Tuning a minibinder against a Paenibacillus VOC domain protein

The starting design is a 75-residue minibinder that meets its target with a strand and two helices. The strand pairs, backbone to backbone, with the target strand running from residue 20 to 24. The first helix lies over the target loop just before that strand, and the second reaches a target helix and the strands and turn nearby. The target is a VOC domain-containing protein from Paenibacillus, possibly just one domain of it.

Target sequence: MTGAKHGEIARRSGELKEPRLVIRVDDVEGMIERIMQSGGKIIKQRTEIAEIGMVYASFEDTEGNIVNIVGDM

Starting design: MEELSFKFELDVESGKVSKRALRRFLRRYRRYAKRYAKKKSAPRRIAKGITDDFEKLLSFLFSVLGIDDDDDEEE

In silico complex, binder last:
């Protein structure tokens, strides 16, 4: 009883982490093009992780919100 | 317990994301980000952009994800 109490409550009360927004899509390349056409800024170019067959990129809107895009190769 | 950030992930690849689902997802993200910005004294752009430009971000994602206002227009 003693000591174990902190494990359950402390997790709830204390830790806010920086939020990250991730959108998983079919077509990362097409998404990048649409983002640029819509005024977004690509901050991380299309990056392949061949070992797991995945691709990701990141963009930033005019207010600095960072959105991550992921998908299959 | 090495969490540098809290991930809000939406899977559009399944082809089942509606406008309502995307809006609901982004509202959850916005609520969290708003609390984070207040409690952590986070950079102004996080607090302002998310709270003031929510509809703009939502509309932007609708456009790039190909989600229209009319569900009947898919065909």
């Amino acid at each position: 009883m003693t000591g174990a109490k902190h494990g359950e409550i402390a997790r709830r009360s204390g830790e806010l982490k920086e939020p990250r927004l991730v959108i998983r899509v079919d077509d990362v390349e097409g998404m990048i093009e649409r983002i640029m056409q819509s005024g977004g800024k690509i901050i991380k170019q299309r990056t392949e992780i061949a070992e797991i067959g995945m691709v990701y990129a990141s963009f930033e809107d005019t207010e600095g919100n960072i959105v991550n895009i992921v998908g299959d190769m | 317990m090495e969490e540098l950030s809290f991930k809000f992930e939406l899977d559009v690849e399944s082809g089942k994301v509606s406008k309502r689902a995307l809006r609901r997802f982004l509202r959850r993200y916005r609520r969290y980000a708003k609390r984070y910005a207040k409690k952590k004294s986070a950079p102004r752009r996080i607090a302002k952009g998310i709270t003031d430009d929510f509809e703009k971000l939502l509309s932007f994602l609708f456009s790039v994800l190909g989600i229209d206002d009319d569900d009947d227009e898919e065909e």

All the structures and binding effects here are computed, and however plausible they look, none has been measured. Mutations are always in the binder, and each trial is compared with the baseline, the best design up to that point.

1. L26, in the binder's first helix, rests against target L21. True or false: L26->A weakens predicted binding. True, and by a wide margin, so the baseline stays. The variant cannot be placed on the target with any confidence. Alanine is probably too short to cover L21, and it may also leave a hole in the binder's own core.

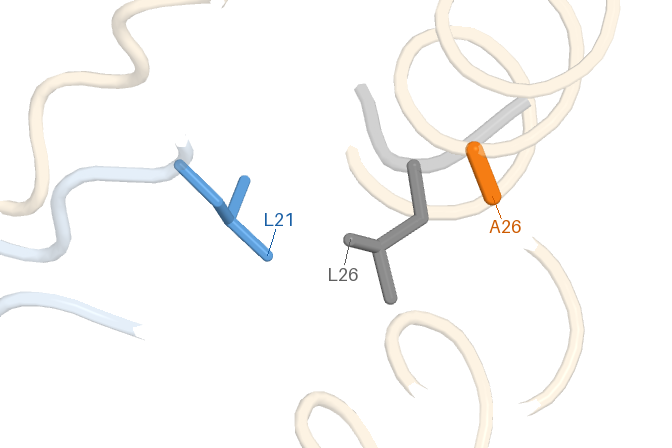
L26->A beside target L21, with the variant overlaid on the earlier design's pose, the old side chain in gray, the new one in orange and the target in blue. These views use one predicted model apiece and draw its polar contacts as dashes; the discussion ignores those that don't recur across predictions.

2. G49, in the second helix, only grazes target E63 and N65. Before G49->L goes on the order sheet, does it hurt predicted binding? No, it helps greatly, and the variant becomes the baseline. The leucine itself just brushes N65, but binder R45 now forms a salt bridge with target E18 and lies against target I66. Direct contact hardly explains so large a gain. Replacing flexible glycine with a nonpolar, helix-friendly residue may steady the helix and position its neighbors.

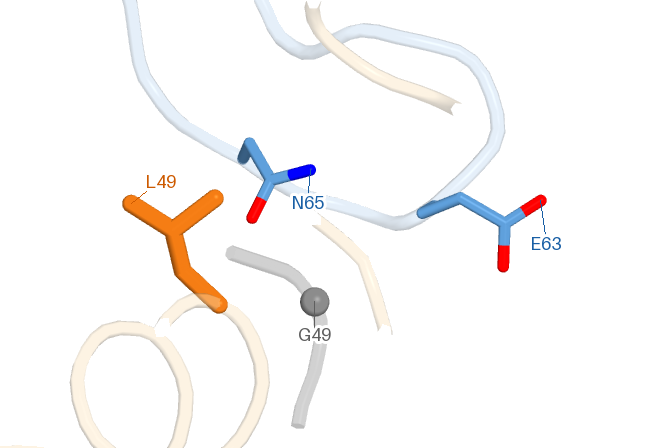
G49->L with target E63 and N65.

3. F8, on the binder's strand, leans its ring on target P19 while its backbone hydrogen-bonds to target R20 and V22. Would the F8->A variant be a stronger or a weaker candidate? Weaker, by prediction, and it is set aside. The backbone bonds at position 8 survive, but the P19 contact goes, as do the links from binder S5 to target R20 and binder F6 to target E18. The ring seems to supply nonpolar contact that strand pairing cannot replace.

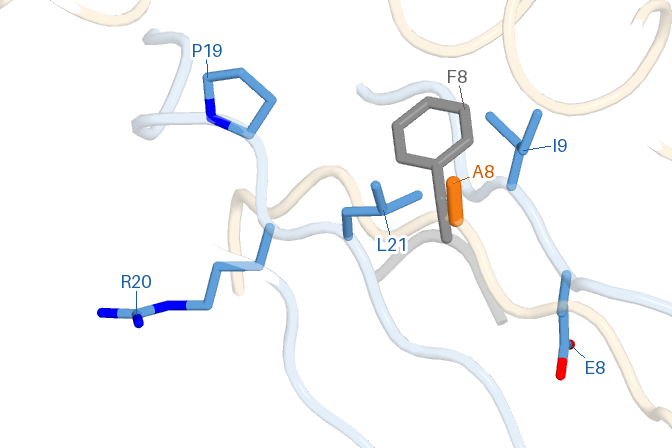
F8->A with target E8, I9, P19, R20 and L21.

4. E9, next along the strand, touches target V22. What is the call on E9->I: keep, cut or indifferent? Cut, because predicted binding worsens. Isoleucine still touches V22, and binder K7 gains contact with target R20, but the hydrogen bonds from binder S5 to R20 and binder F6 to target E18 disappear. A branched, nonpolar residue usually suits a strand, so this one may simply be an awkward fit here.

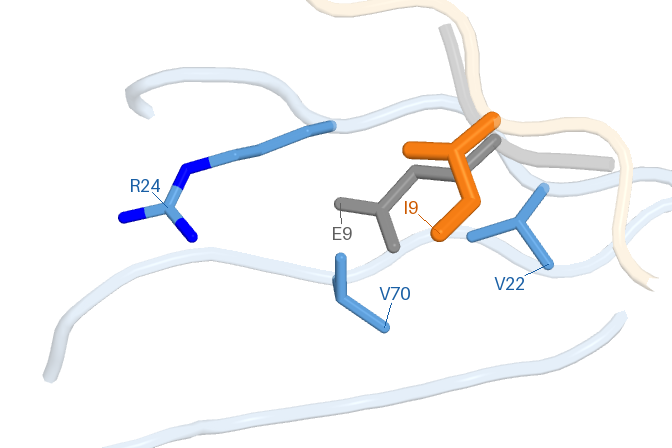
E9->I with target V22, R24 and V70.

5. This trial combines K7->I, Y29->A, I46->R and V64->I. In the baseline, K7 touches target V22, Y29 covers target P19 and L21, I46 meets target E18 and P19, and V64 sits against target M31 and I35. True or false: the variant is expected to bind less tightly than the baseline. True, so the baseline stands. I7 keeps V22, and I64 extends its reach to target R34 and F59. However, A29 only skims L21, R46 has no lasting hold on the target, and binder R45 loses its salt bridge. Uncovering P19 and L21 is a plausible cost, though no single mutation can be blamed.

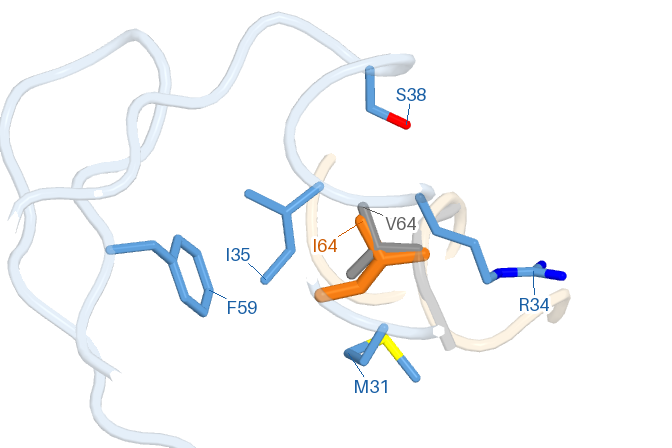
V64->I with target M31, R34, I35, S38 and F59.

6. F60, in the second helix, nestles among target I35, S38, G40, F59, D61 and T62. True or false: F60->Y makes a weaker binder in the model. True, far weaker, and it is dropped. No reliable bound arrangement emerges. Tyrosine adds only a hydroxyl, which suggests a snug pocket with no room or hydrogen-bond partner for a polar tip.

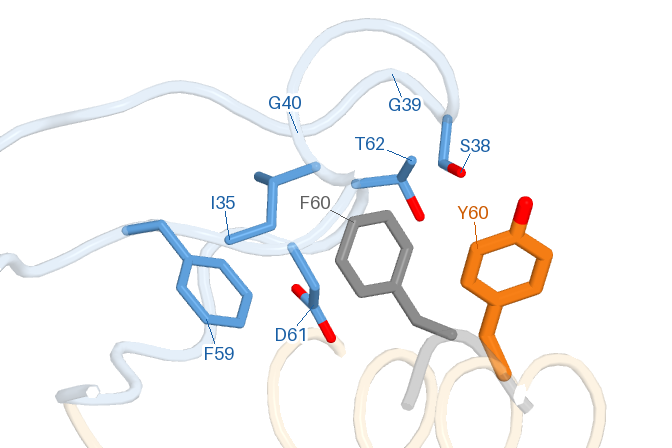
F60->Y overlaid on the earlier design's pose, with target I35, S38, G39, G40, F59, D61 and T62.

7. This trial combines S5->N, E13->R, V17->P and Y36->W. S5 hydrogen-bonds to target R20, and E13 forms a salt bridge with target R24 while sitting near the like-charged target D72. V17 makes no consistent contact, and Y36 lies across target L16 to P19. Before this set is ordered, does it harm predicted binding? No, it helps, and the whole set enters the baseline. R13 pairs with D72, though it now sits near a like charge in R24, which forms a salt bridge with binder E9 instead. W36 covers the same stretch with a larger ring, while N5 and P17 stay clear of the target. The rearranged charges or the broader ring could be responsible, but the trial cannot separate them.

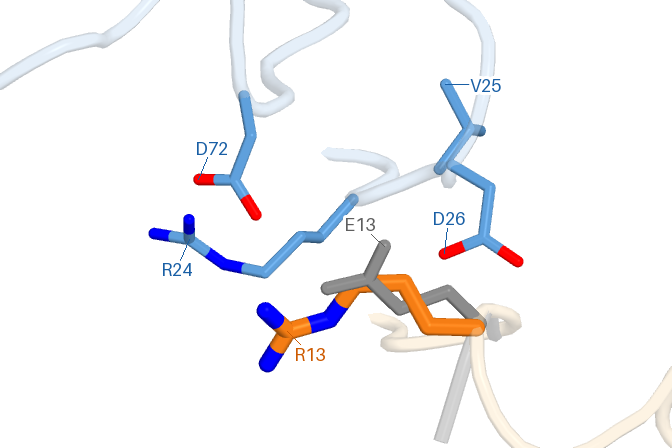
E13->R with target R24, V25, D26 and D72.

8. R35, in the first helix, lightly touches target L16. Would R35->K give a stronger or a weaker candidate? Neither, since predicted binding is about the same, and the baseline keeps arginine. Lysine makes the same faint contact. Both side chains are long and positive, and at the rim of the interface their differences probably matter little.

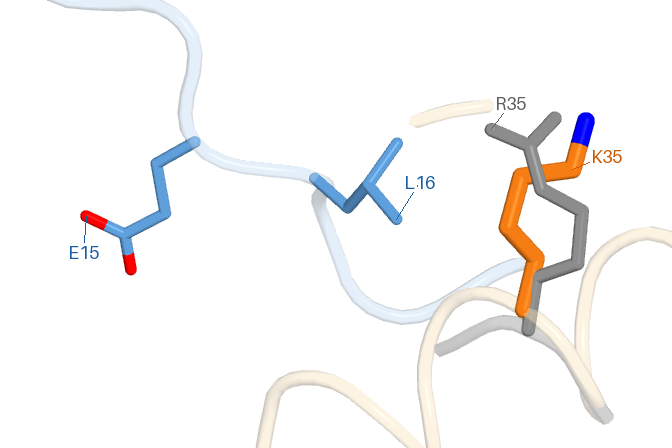
R35->K with target E15 and L16.

9. L49, in the second helix, brushes target N65. Keep, cut or indifferent for L49->R? Cut, as predicted binding falls steeply. Arginine gains a hydrogen bond to the backbone of target G64, but binder R45 loses target E18 and I66, and binder K48 loses its salt bridge with target E63. Another positive charge so near R45 and K48 may push them out of place. Arginine also suits helices, so leucine's advantage over glycine probably owes something to its nonpolar character too.

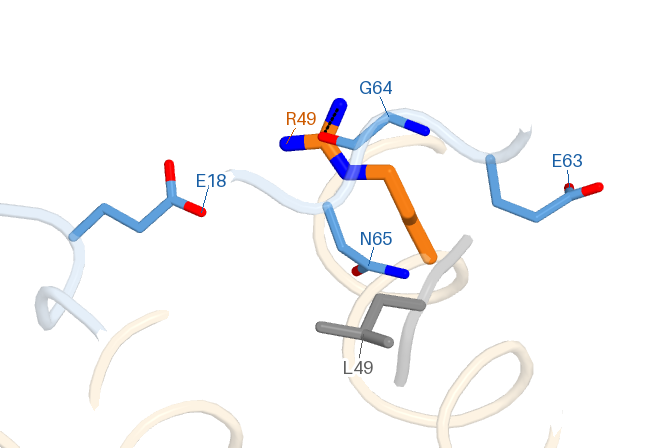
L49->R with target E18, E63, G64 and N65.

10. L57, further along that helix, lies against target D61 and N65. True or false: the L57->M variant is modelled to bind less tightly than the baseline. True, and leucine stays. Methionine keeps N65 but loses D61, and the salt bridge from binder R45 to target E18 also goes. A flexible, unbranched side chain may seat the helix less firmly.

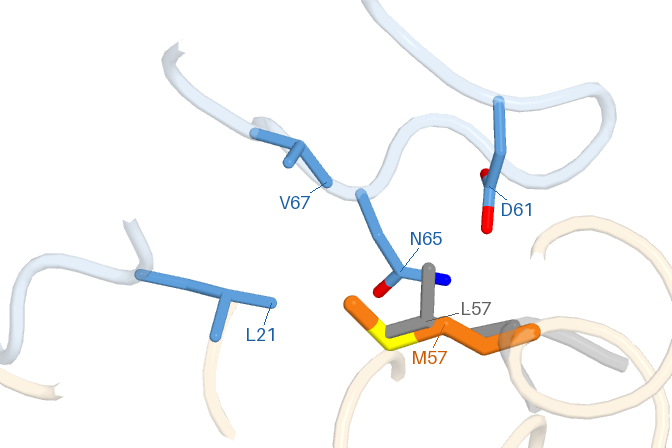
L57->M with target L21, D61, N65 and V67.

11. F60 still occupies the pocket between the target's helix and its F59 to T62 stretch. True or false: F60->E weakens predicted binding. True, severely, and the baseline is unchanged. The binder shifts on the target, and glutamate touches only D61 and T62, giving up I35, S38, G40 and F59. A negative charge is presumably costly in a partly nonpolar pocket beside an aspartate. As with tyrosine, polarity seems unwelcome here.

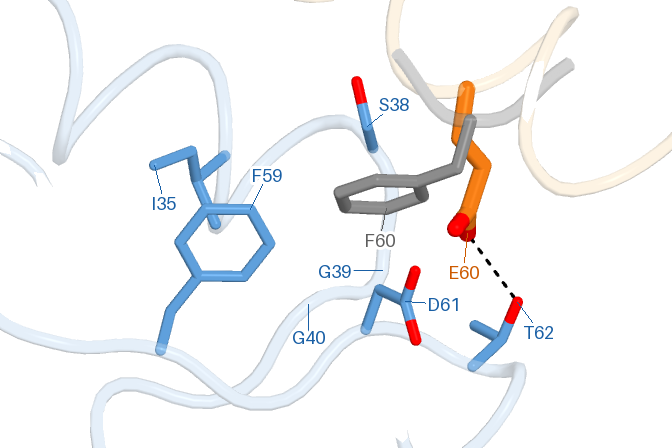
F60->E with target I35, S38, G39, G40, F59, D61 and T62.

12. This trial combines E2->Q, W36->L, R45->F and K48->E. E2 has no regular target partner, W36 covers target L16 to P19, and R45 and K48 form salt bridges with target E18 and E63, respectively. Before these go on the order sheet, do they hurt predicted binding? Yes, badly, and none is kept. The modelled complex is too uncertain to read contacts from. The set removes the positive partners of both glutamates, puts a negative charge near E63 and shrinks the cover over the loop, any of which could contribute.

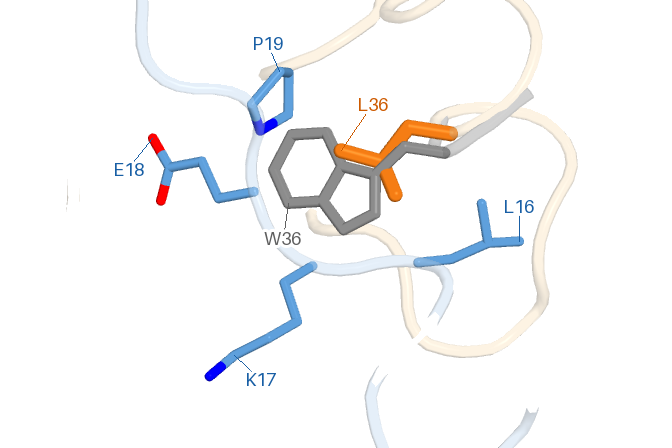
W36->L overlaid on the earlier design's pose, with target L16, K17, E18 and P19.

13. In the present baseline, F8 still rests on target P19 and pairs with target R20 and V22. Would F8->A be a stronger or a weaker candidate in this setting? Weaker, the prediction says, so phenylalanine stays. Alanine keeps the backbone bonds and touches target L21, while binder F6 moves from target K17 onto P19. That rearrangement apparently does not make up for the missing ring, whose loss is now unfavorable in two backgrounds.

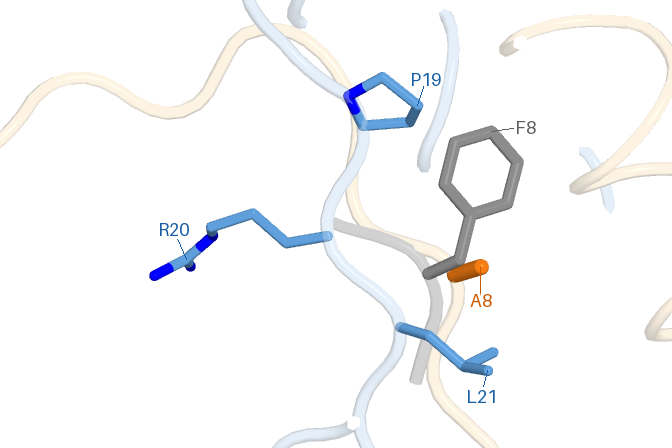
F8->A with target P19, R20 and L21.

14. This trial combines L4->F, F6->L, F60->Q and L65->M. L4 touches target R11, F6 touches target K17 and pairs with target R20, F60 fills its pocket, and L65 grazes target I23 and M31. Is the set a keep, a cut or a matter of indifference? A cut, with predicted binding far worse. The variant finds no dependable position on the target. Polar glutamine at position 60 is the natural suspect after the tyrosine and glutamate results, but the other mutations may share the cost.

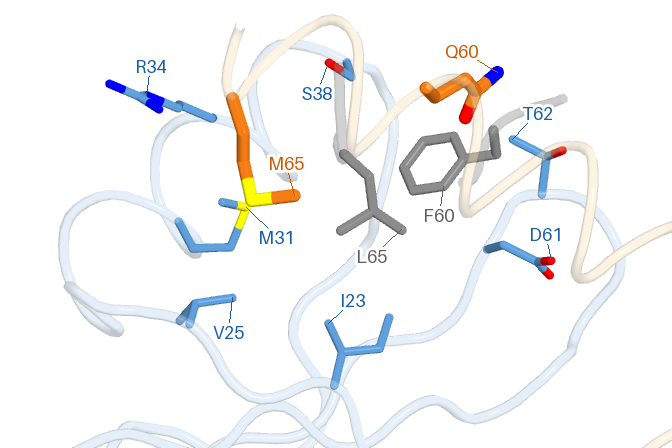
F60->Q and L65->M with target I23, V25, M31, R34, S38, D61 and T62.

15. This trial combines E2->D, E9->G, L10->W and D53->Y. E2 is free of the target, E9 touches target V22 and forms a salt bridge with target R24, L10 pairs with both through its backbone, and D53 sits against the like-charged target E63. True or false: the variant is predicted to bind less tightly than the baseline. True, much less, and it is discarded. D2 gains a salt bridge with target K17, W10 reaches target H6, and Y53 touches E63 without the repulsion. Yet G9 scarcely meets the target, and binder F6 loses its backbone bond to target R20. Glycine and a bulky tryptophan may together unsettle the strand, though neither is tested alone.

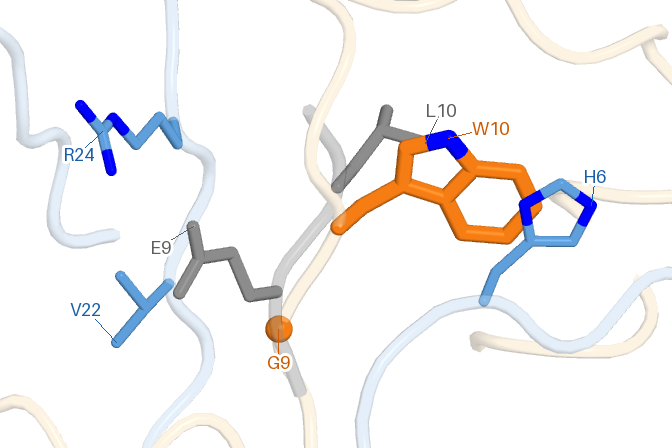
L10->W and E9->G with target H6, V22 and R24.

16. E9, on the binder's strand, retains its contact with target V22 and its salt bridge with target R24. True or false: E9->V weakens predicted binding. False, it strengthens it, and the variant becomes the baseline. Valine keeps V22 and gives up R24. Its compact, branched shape may favor the strand enough to outweigh that salt bridge. The similar isoleucine fared worse in trial 4, so either its extra carbon or the different background may matter, and the contacts do not settle which.

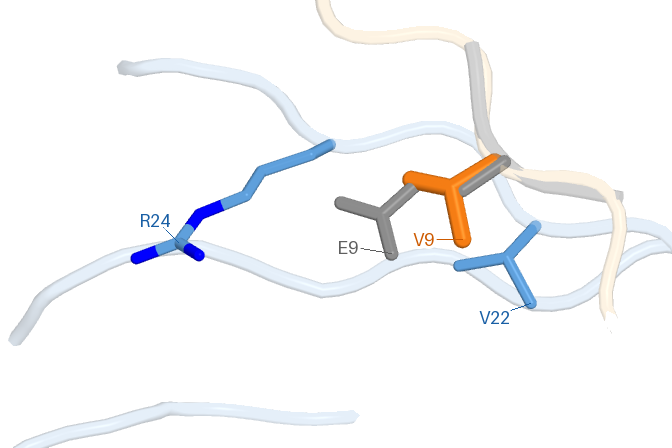
E9->V with target V22 and R24.

The best design overall comes from trial 16 and carries S5->N, E9->V, E13->R, V17->P, Y36->W and G49->L. It is predicted to bind far better than the starting design, and its interface is modelled with confidence.

Final design: MEELNFKFVLDVRSGKPSKRALRRFLRRYRRYAKRWAKKKSAPRRIAKLITDDFEKLLSFLFSVLGIDDDDDEEE

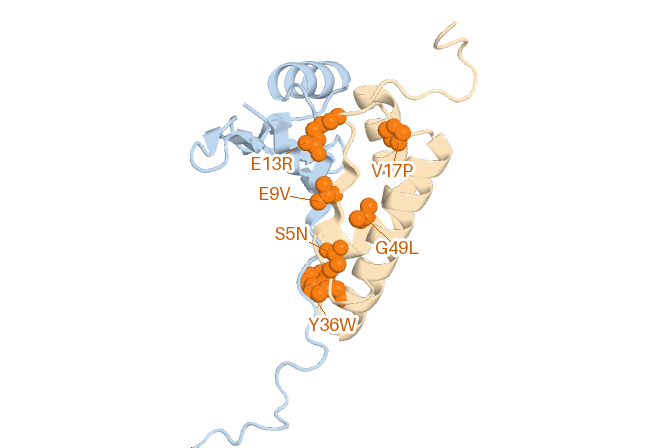
The final complex, with the target in pale blue, the binder in pale orange and the side chains that differ from the start as orange spheres.

For this target, the predictions favor an intact binder strand paired with target R20 to R24, backed by large nonpolar side chains over target P19 and L21. Binder F8 and L26 have the most direct support, and Y29 covers the same patch. On the second helix, they favor phenylalanine at 60 for the pocket by target I35 and F59, and leucine at 49 and 57. Valine suits binder position 9 in the final background. W36 over the target loop, R13 beside target D72, and positive residues at 45 and 48 facing target E18 and E63 all belong to the favored design, but were changed only in groups. Binder position 35 accepts arginine or lysine.

The predictions argue against trimming binder 8 or 26 to alanine, putting a polar or charged group at 60, using glycine or arginine at 49, or swapping in methionine at 57. They also caution against judging a mutation by one new hydrogen bond or salt bridge, since contacts lost elsewhere can cost more.